An alanine sits among arginines and aspartates on one helix of the target, a ribosome hibernation promoting factor from Planctomycetota, and a nanobody is designed against this patch. Every structure and effect on binding here is a computed best guess, not a measurement.

Target: MELKITGRHLEITPAINDYASRKCARFDRYFDRIQSIEVVIDKLGQSFEVEVIVDVEHHDSFIAKAKDEDLYACIDSVSDKIERQLTDHKEKLRNRKHVK

Starting nanobody: QVQLVESGGGLVQAGGSLRLSCAASGRTSDTIFMGWFRQAQGKEREFVATIARRIKLTYYTNSVKGRFTISRDDATNTVYLQMNSLKPEDTAIYYCAAVSDLTPGMRMTASQVLYWGQGTQVTVSS

Predicted structure:
């Protein structure tokens, strides 16, 4: 599983890197076929925009965005959105076993 | 269920090195974060280091920074603690620990731990 964290208009400090990485490590709990994760953090004046792109086996990427003046709140929000998408995808695969 | 088995403890002189191993078996969703605690005689268990599964993320307690290195082999689900420049105050029983989540904060707390190993004794003589 590859993880890339990119900063635009800001430096990715060790604190930012560790926080975002810790949140992304949790995605493995919800779906185990994740191939790559990209996190893009952009500073827009006094606010931040965070986009997370999760690439999984045999499926289009899962994408979420959030914008907030608090960067860590922004990361939390986008992480929750991704976890919901991964959980929903896992449930869809499980339900397909009941068709036959 | 997860089972954690530590090895590599022993007696070493101050300034020496040891490498601890912890092999995890069972449900990988319960071992997303693994790490080490230690307990000196008469003290509470204290956090030493954490490492995440499949992502390069580590965290150390200040007293071991620069001397200890935690690493992980995800193929064998085994965690290592390379302990260099050992001091007598590093003497303790070292416990492997596993959790599924580290929210909040960067260090693992004992109340978060889902599974403990049996412990391995490290003794550093002066």
């Amino acid at each position: 599983m590859e993880l890339k964290i990119t900063g635009r208009h800001l430096e990715i400090t060790p604190a930012i890197n560790d926080y975002a990485s810790r949140k992304c490590a949790r995605f493995d709990r919800y779906f185990d076929r994740i191939q790559s994760i990209e996190v893009v953090i952009d500073k827009l004046g006094q606010s931040f925009e965070v986009e997370v792109i999760v690439d999984v086996e045999h499926h289009d990427s899962f994408i979420a965005k959030a914008k907030d003046e608090d960067l860590y709140a922004c990361i939390d929000s986008v992480s929750d959105k991704i976890e919901r998408q991964l959980t929903d995808h896992k449930e869809k695969l499980r339900n397909r076993k009941h068709v036959k | 269920q997860v089972q954690l088995v530590e090895s590599g403890g022993g007696l070493v002189q101050a300034g020496g090195s040891l490498r601890l191993s912890c092999a995890a078996s069972g449900r990988t969703s319960d071992t997303i974060f693994m790490g080490w605690f230690r307990q000196a005689q008469g003290k509470e268990r204290e956090f030493v280091a954490t490492i995440a599964r499949r992502i390069k993320l580590t965290y150390y307690t200040n007293s071991v920074k620069g001397r200890f290195t935690i690493s992980r082999d995800d193929a064998t689900n085994t965690v290592y603690l390379q302990m260099n420049s050992l001091k007598p105050e590093d003497t303790a029983i070292y416990y492997c620990a596993a959790v599924s989540d580290l929210t909040p904060g960067m260090r693992m707390t004992a109340s978060q731990v889902l599974y403990w190993g049996q412990g391995t004794q490290v003794t550093v003589s002066s």

Numbering runs sequentially along each chain. The binder starts with Ile32 and Phe33 of CDR1 against that alanine, the target's Ala25. CDR2 brings Arg53 and Arg54 to the target's Asp28 and lays Ile55 and Leu57 along the helix, while Asp101 of CDR3 pairs with the target's Arg26. Each variant edits the template, meaning the best design so far.

Suppose someone swapped in Ile55Tyr and Asp101Asn. Would that be an upgrade for binding? No, a large predicted downgrade, with no reliable pose. Ile55 normally nestles against the target's Met1, Leu3, Cys24 and Ala25, where tyrosine may be too bulky, and asparagine lacks the charge that pairs with Arg26. Either edit could be responsible.

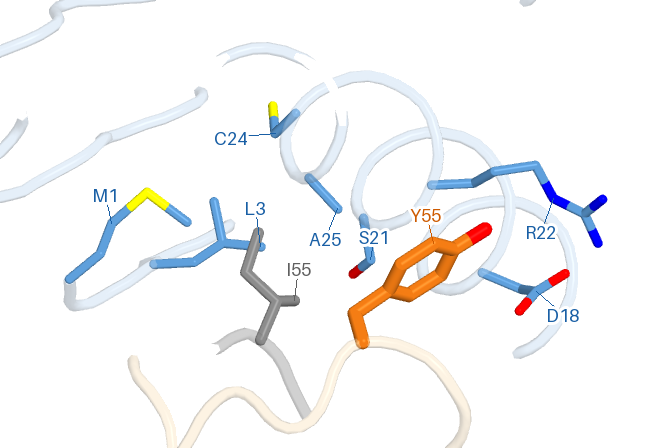
Ile55Tyr near the target's Met1, Leu3, Cys24 and Ala25, with the old side chain gray, the new one orange and target residues blue. Each close-up shows one of several predicted models, with close polar atoms joined by dashes; the text follows the consensus of the predictions, so the two can differ.

How does Thr28Ser in CDR1 change affinity for the target? It probably raises it greatly, and the variant becomes the template. Neither side chain keeps a contact with the target, but the binder's Asp30 gains a salt bridge to the target's Arg29, Ile32 reaches that same arginine, and Ile55 trades Cys24 for Ser21. Dropping a methyl group may let the loop settle differently.

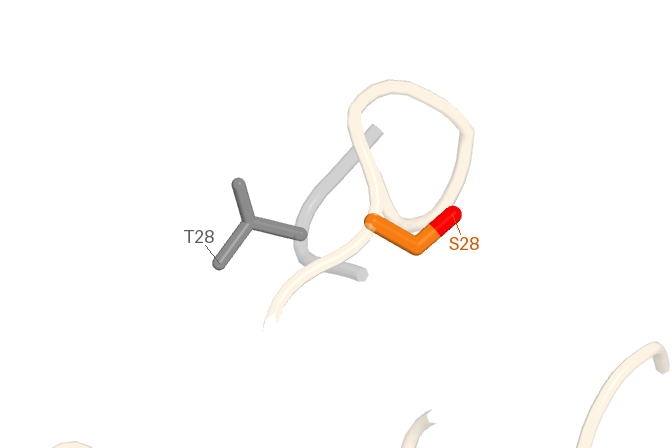
Thr28Ser, with no target residue close enough to draw.

Does the Val99Ile variant still hold onto the target as well as before? No, it is predicted to hold on far less well. This CDR3 position has no lasting target contact either way, yet the Asp30 salt bridge and Ser100's backbone hydrogen bond to the target's Arg26 disappear. The extra bulk may shift the loops, and new packing by the binder's Tyr59 and Pro104 does not compensate.

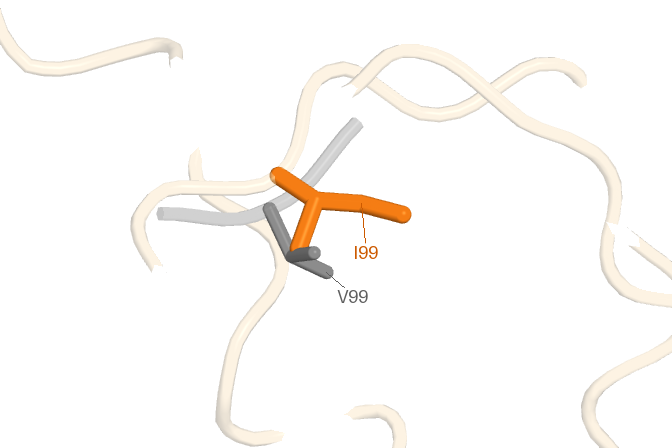
Val99Ile, with no target residue in range.

Does Ile32Ser with Tyr59Met disrupt the binder's association with the target? Yes, severely in the model, which finds no convincing pose. Serine gives up the hydrophobic bulk that covers the target's Ala25, Arg26 and Arg29, whereas Tyr59 in CDR2 only grazes Asp18. That makes Ile32Ser the likelier cause, though it is not tested alone.

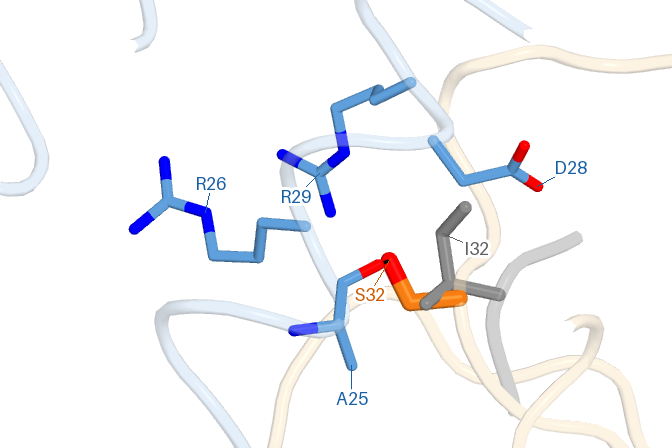
Ile32Ser beside the target's Ala25, Arg26, Asp28 and Arg29.

Is the Arg53Tyr variant going to bind the target worse? Yes, far worse by prediction, with no dependable pose. Tyrosine cannot replace the salt bridge to the target's Asp28, which suggests that this position needs its positive charge.

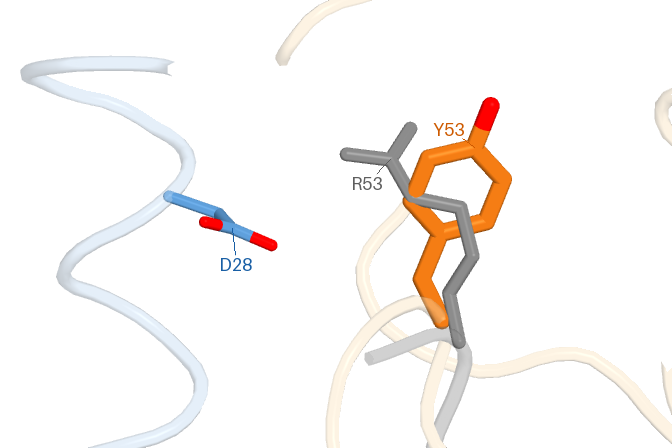
Arg53Tyr opposite the target's Asp28.

Would swapping in Tyr59Arg be an upgrade for binding? No, the prediction is more of a wash, and the template stays. Arginine turns a glancing contact with the target's Asp18 into a salt bridge. At the edge of the interface, that pair may barely repay the cost of displacing water.

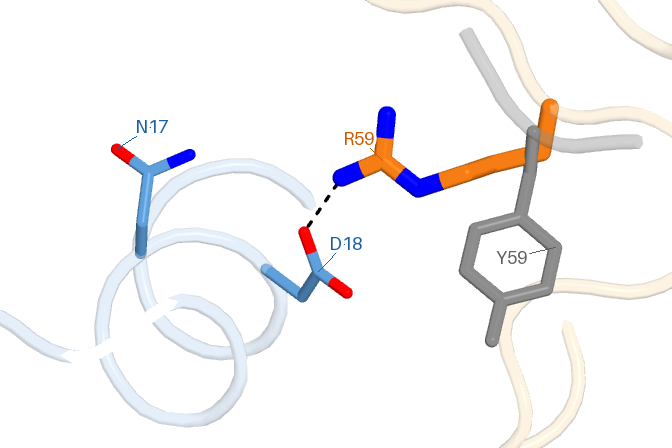
Tyr59Arg near the target's Asn17 and Asp18.

How do Ser29Arg and Gly105Asp change affinity? They probably raise it, and both enter the template. The binder's Ser29 only brushes the target's Arg29, while its replacement comes near Lys90, a like charge. Asp105 in CDR3, like the glycine, makes no steady contact, though Leu57 gains one with the target's Asp18. These contacts do not readily explain the gain, and neither edit can claim it alone.

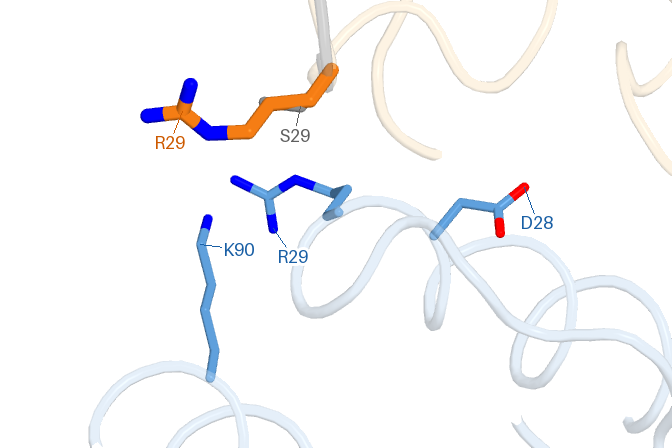
Ser29Arg among the target's Asp28, Arg29 and Lys90.

With Tyr59Ile and Leu102Asn, does the binder hold on as well as before? No, its predicted grip is much weaker. Leu102 in CDR3 lies against the target's Arg22 and hydrogen-bonds to it through the backbone, whereas Asn102 merely skims the target's Arg29. Ile59 picks up Arg22, but Asp30 loses its salt bridge and Phe33 leaves Ala25, suggesting a less favorable seating overall.

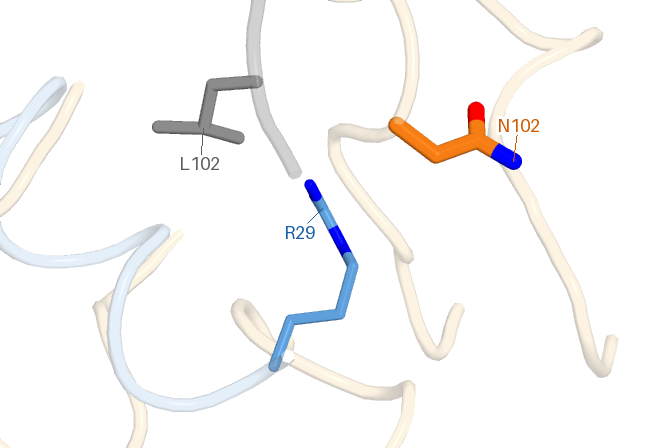
Leu102Asn near the target's Arg29, with the old binder laid onto the new pose.

Do Arg54Ser and Leu57Met disrupt association? No, it is predicted to be about unaffected, and neither edit is kept. Arg54's salt bridge to the target's Asp28 and hydrogen bond to the Ile34 backbone give way to hydrogen bonds from Ser54 to Asp28 and, backbone to backbone, to Met1. Met57 lets go of Asp18 but still covers Ser21 and Arg22. The new bonds may offset the losses.

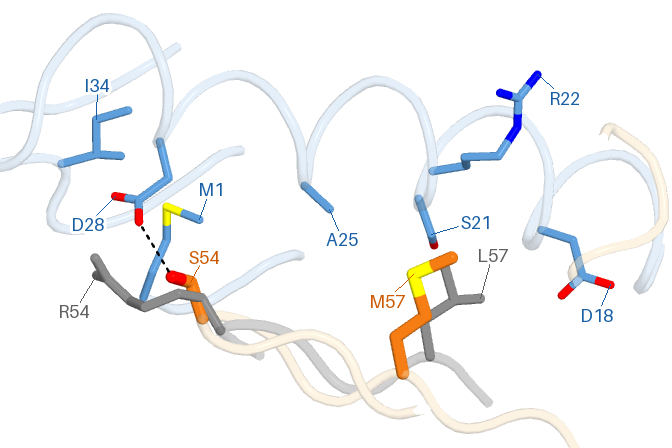
Arg54Ser and Leu57Met by the target's Met1, Ser21, Arg22 and Asp28.

Is the Phe33Leu variant going to bind worse? Yes, much worse is the expectation, and no trustworthy pose emerges. Phenylalanine rests on the target's Arg22 and Ala25. Leucine is also hydrophobic, but lacks the broad, flat ring that can lie along an arginine.

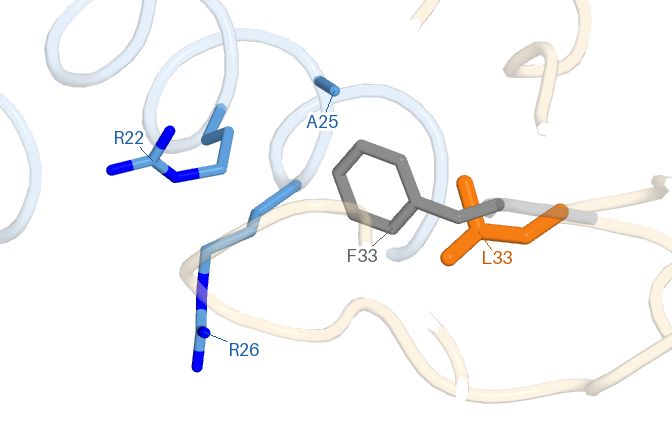
Phe33Leu facing the target's Arg22, Ala25 and Arg26.

Suppose the edit were Ile32Leu. Would that be an upgrade? No, a computed downgrade. Leucine keeps the target's Arg26 and Arg29 but loses Ala25. The two side chains are the same size, so isoleucine's branch near the backbone may be what reaches the alanine.

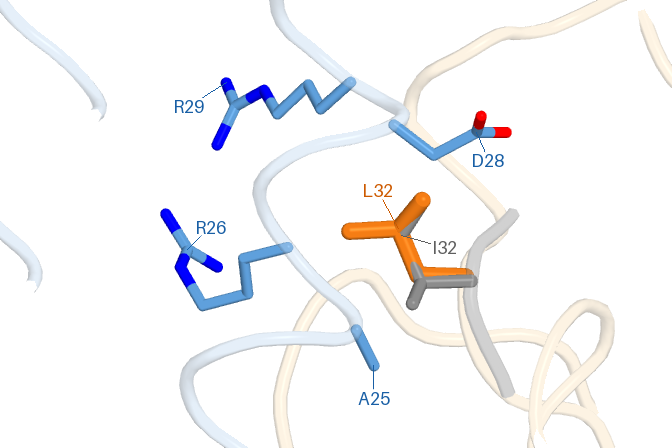
Ile32Leu over the target's Ala25, Arg26, Asp28 and Arg29.

What do Ile32Val and Asp101Leu do to affinity? They probably lower it. Valine retains all three of isoleucine's partners, while Leu101 still touches the target's Arg26 but forfeits salt bridges to both Arg22 and Arg26. The missing charge is the more visible loss, although the smaller valine may contribute.

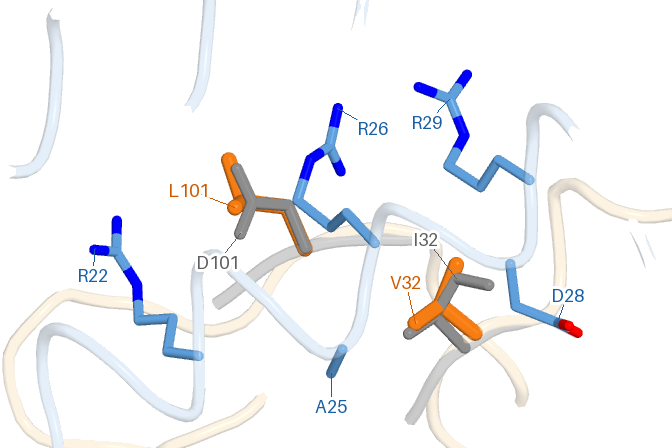
Ile32Val and Asp101Leu along the target's Arg22, Ala25, Arg26 and Arg29.

Does the Phe33Ile variant hold onto the target as well as the template? No, far less well in the model, which cannot place it with confidence. Two aliphatic side chains now fall short over the target's Arg22 and Ala25, strengthening the inference that the ring matters.

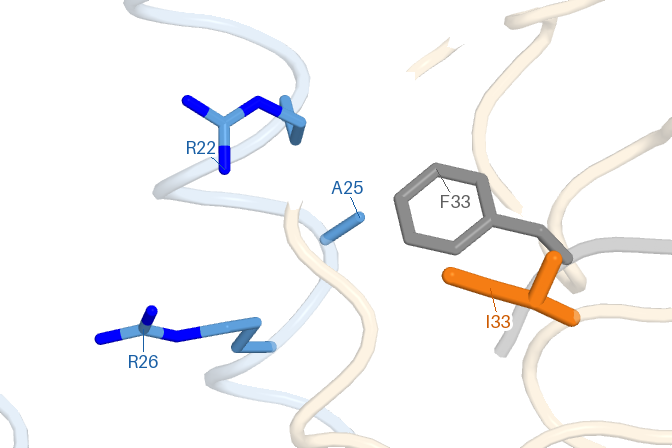
Phe33Ile next to the target's Arg22, Ala25 and Arg26.

Does Thr103Gly in CDR3 disrupt association? No, it is predicted to promote it, and the edit joins the template. Both residues hardly touch the target's Arg22. Elsewhere, Ile32 gains the target's Asp28 and Ile55 gains Met1, while Leu102 stops packing against Arg22. Glycine's backbone freedom may allow a better fit.

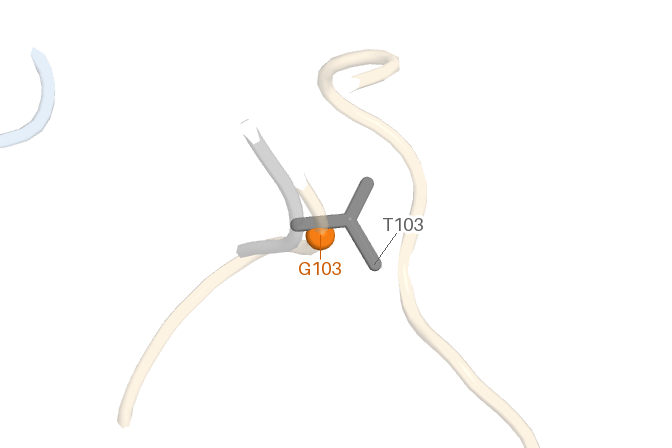
Thr103Gly, with no target residue near enough to show.

Is the variant with Arg29Asn and Asp101Asn going to bind worse? Yes, the predicted drop is large. In the current template, the binder's Arg29 lies against the target's Arg29 and forms a salt bridge with its Asp32, whereas asparagine makes only faint contacts. Asn101 stays against Arg26 but bridges to neither it nor Arg22. Losing ion pairs in two loops plausibly explains the result.

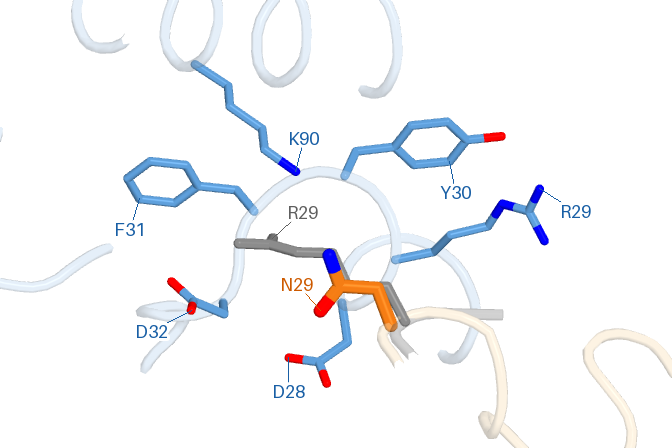
Arg29Asn near the target's Arg29, Asp32 and Lys90.

Would Arg54Lys with Leu57Ile be an upgrade? No, a steep modelled downgrade. Lysine preserves the salt bridge to the target's Asp28 but not the hydrogen bond to Ile34, and Ile57 keeps Ser21 while losing Asp18 and Arg22. The Ser54 and Met57 variant tolerates losing the Ile34 bond, so the lack of replacement bonds or the reduced packing at 57 may matter more.

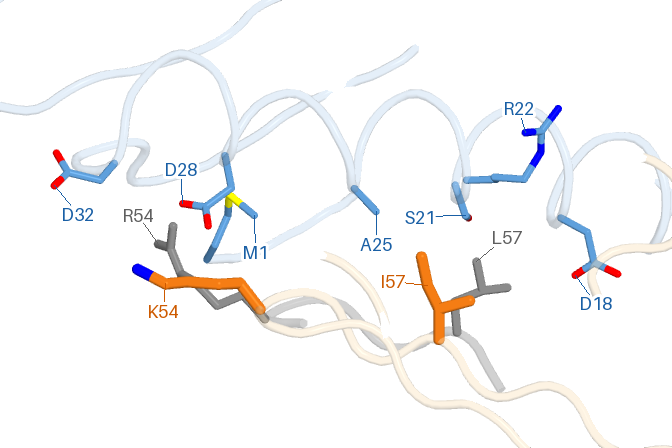
Arg54Lys and Leu57Ile by the target's Met1, Asp18, Ser21, Arg22 and Asp28.

How do Asp101Met and Leu102Asp change affinity? They probably lower it sharply. Met101 touches the target's Arg22 but loses both salt bridges, and Asp102 exchanges a backbone hydrogen bond to Arg22 for a salt bridge to the target's Arg29. Phe33 also slips off Arg22. Moving the negative charge one position along apparently does not replace what it does at 101.

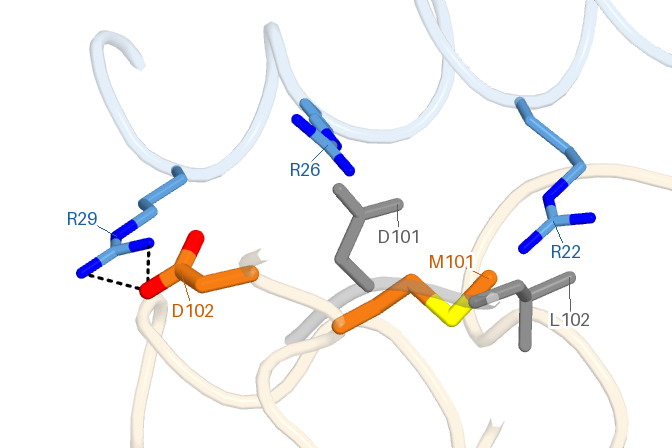
Asp101Met and Leu102Asp among the target's Arg22, Arg26 and Arg29.

The best design carries Thr28Ser, Ser29Arg, Gly105Asp and Thr103Gly. Its modelled interface is confident, and it is predicted to bind far better than the start.

Its sequence is: QVQLVESGGGLVQAGGSLRLSCAASGRSRDTIFMGWFRQAQGKEREFVATIARRIKLTYYTNSVKGRFTISRDDATNTVYLQMNSLKPEDTAIYYCAAVSDLGPDMRMTASQVLYWGQGTQVTVSS

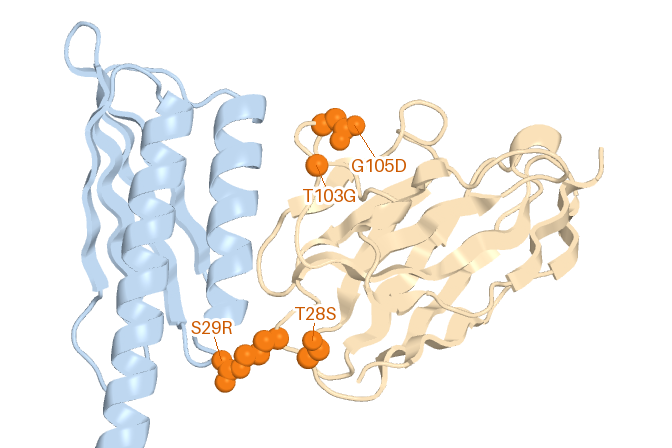
The final complex, with the target pale blue, the binder pale orange and side chains that differ from the start as orange spheres.

So what does this target want from a binder? The predictions favor hydrophobic cover around its Ala25, with isoleucine at binder position 32 and a phenylalanine ring at 33, flanked by Ile55 and a leucine or methionine at 57. Around that core they favor complementary charges: the binder's Arg53 for the target's Asp28, Arg29 for its Asp32, Asp30 for its Arg29, and Asp101 for its Arg22 and Arg26. Every variant lacking Asp101 fares worse, though each carries a second edit.

Position 54 can be arginine or, alongside Met57, serine, and an added salt bridge at 59 brings no clear gain. Small residues at 28 and 103 appear to help indirectly. The predictions argue against extra bulk at 99, removing the charge at 53, polar replacements for Leu102 (tried only in pairs), and treating similar hydrophobic side chains as interchangeable at 32 and 33.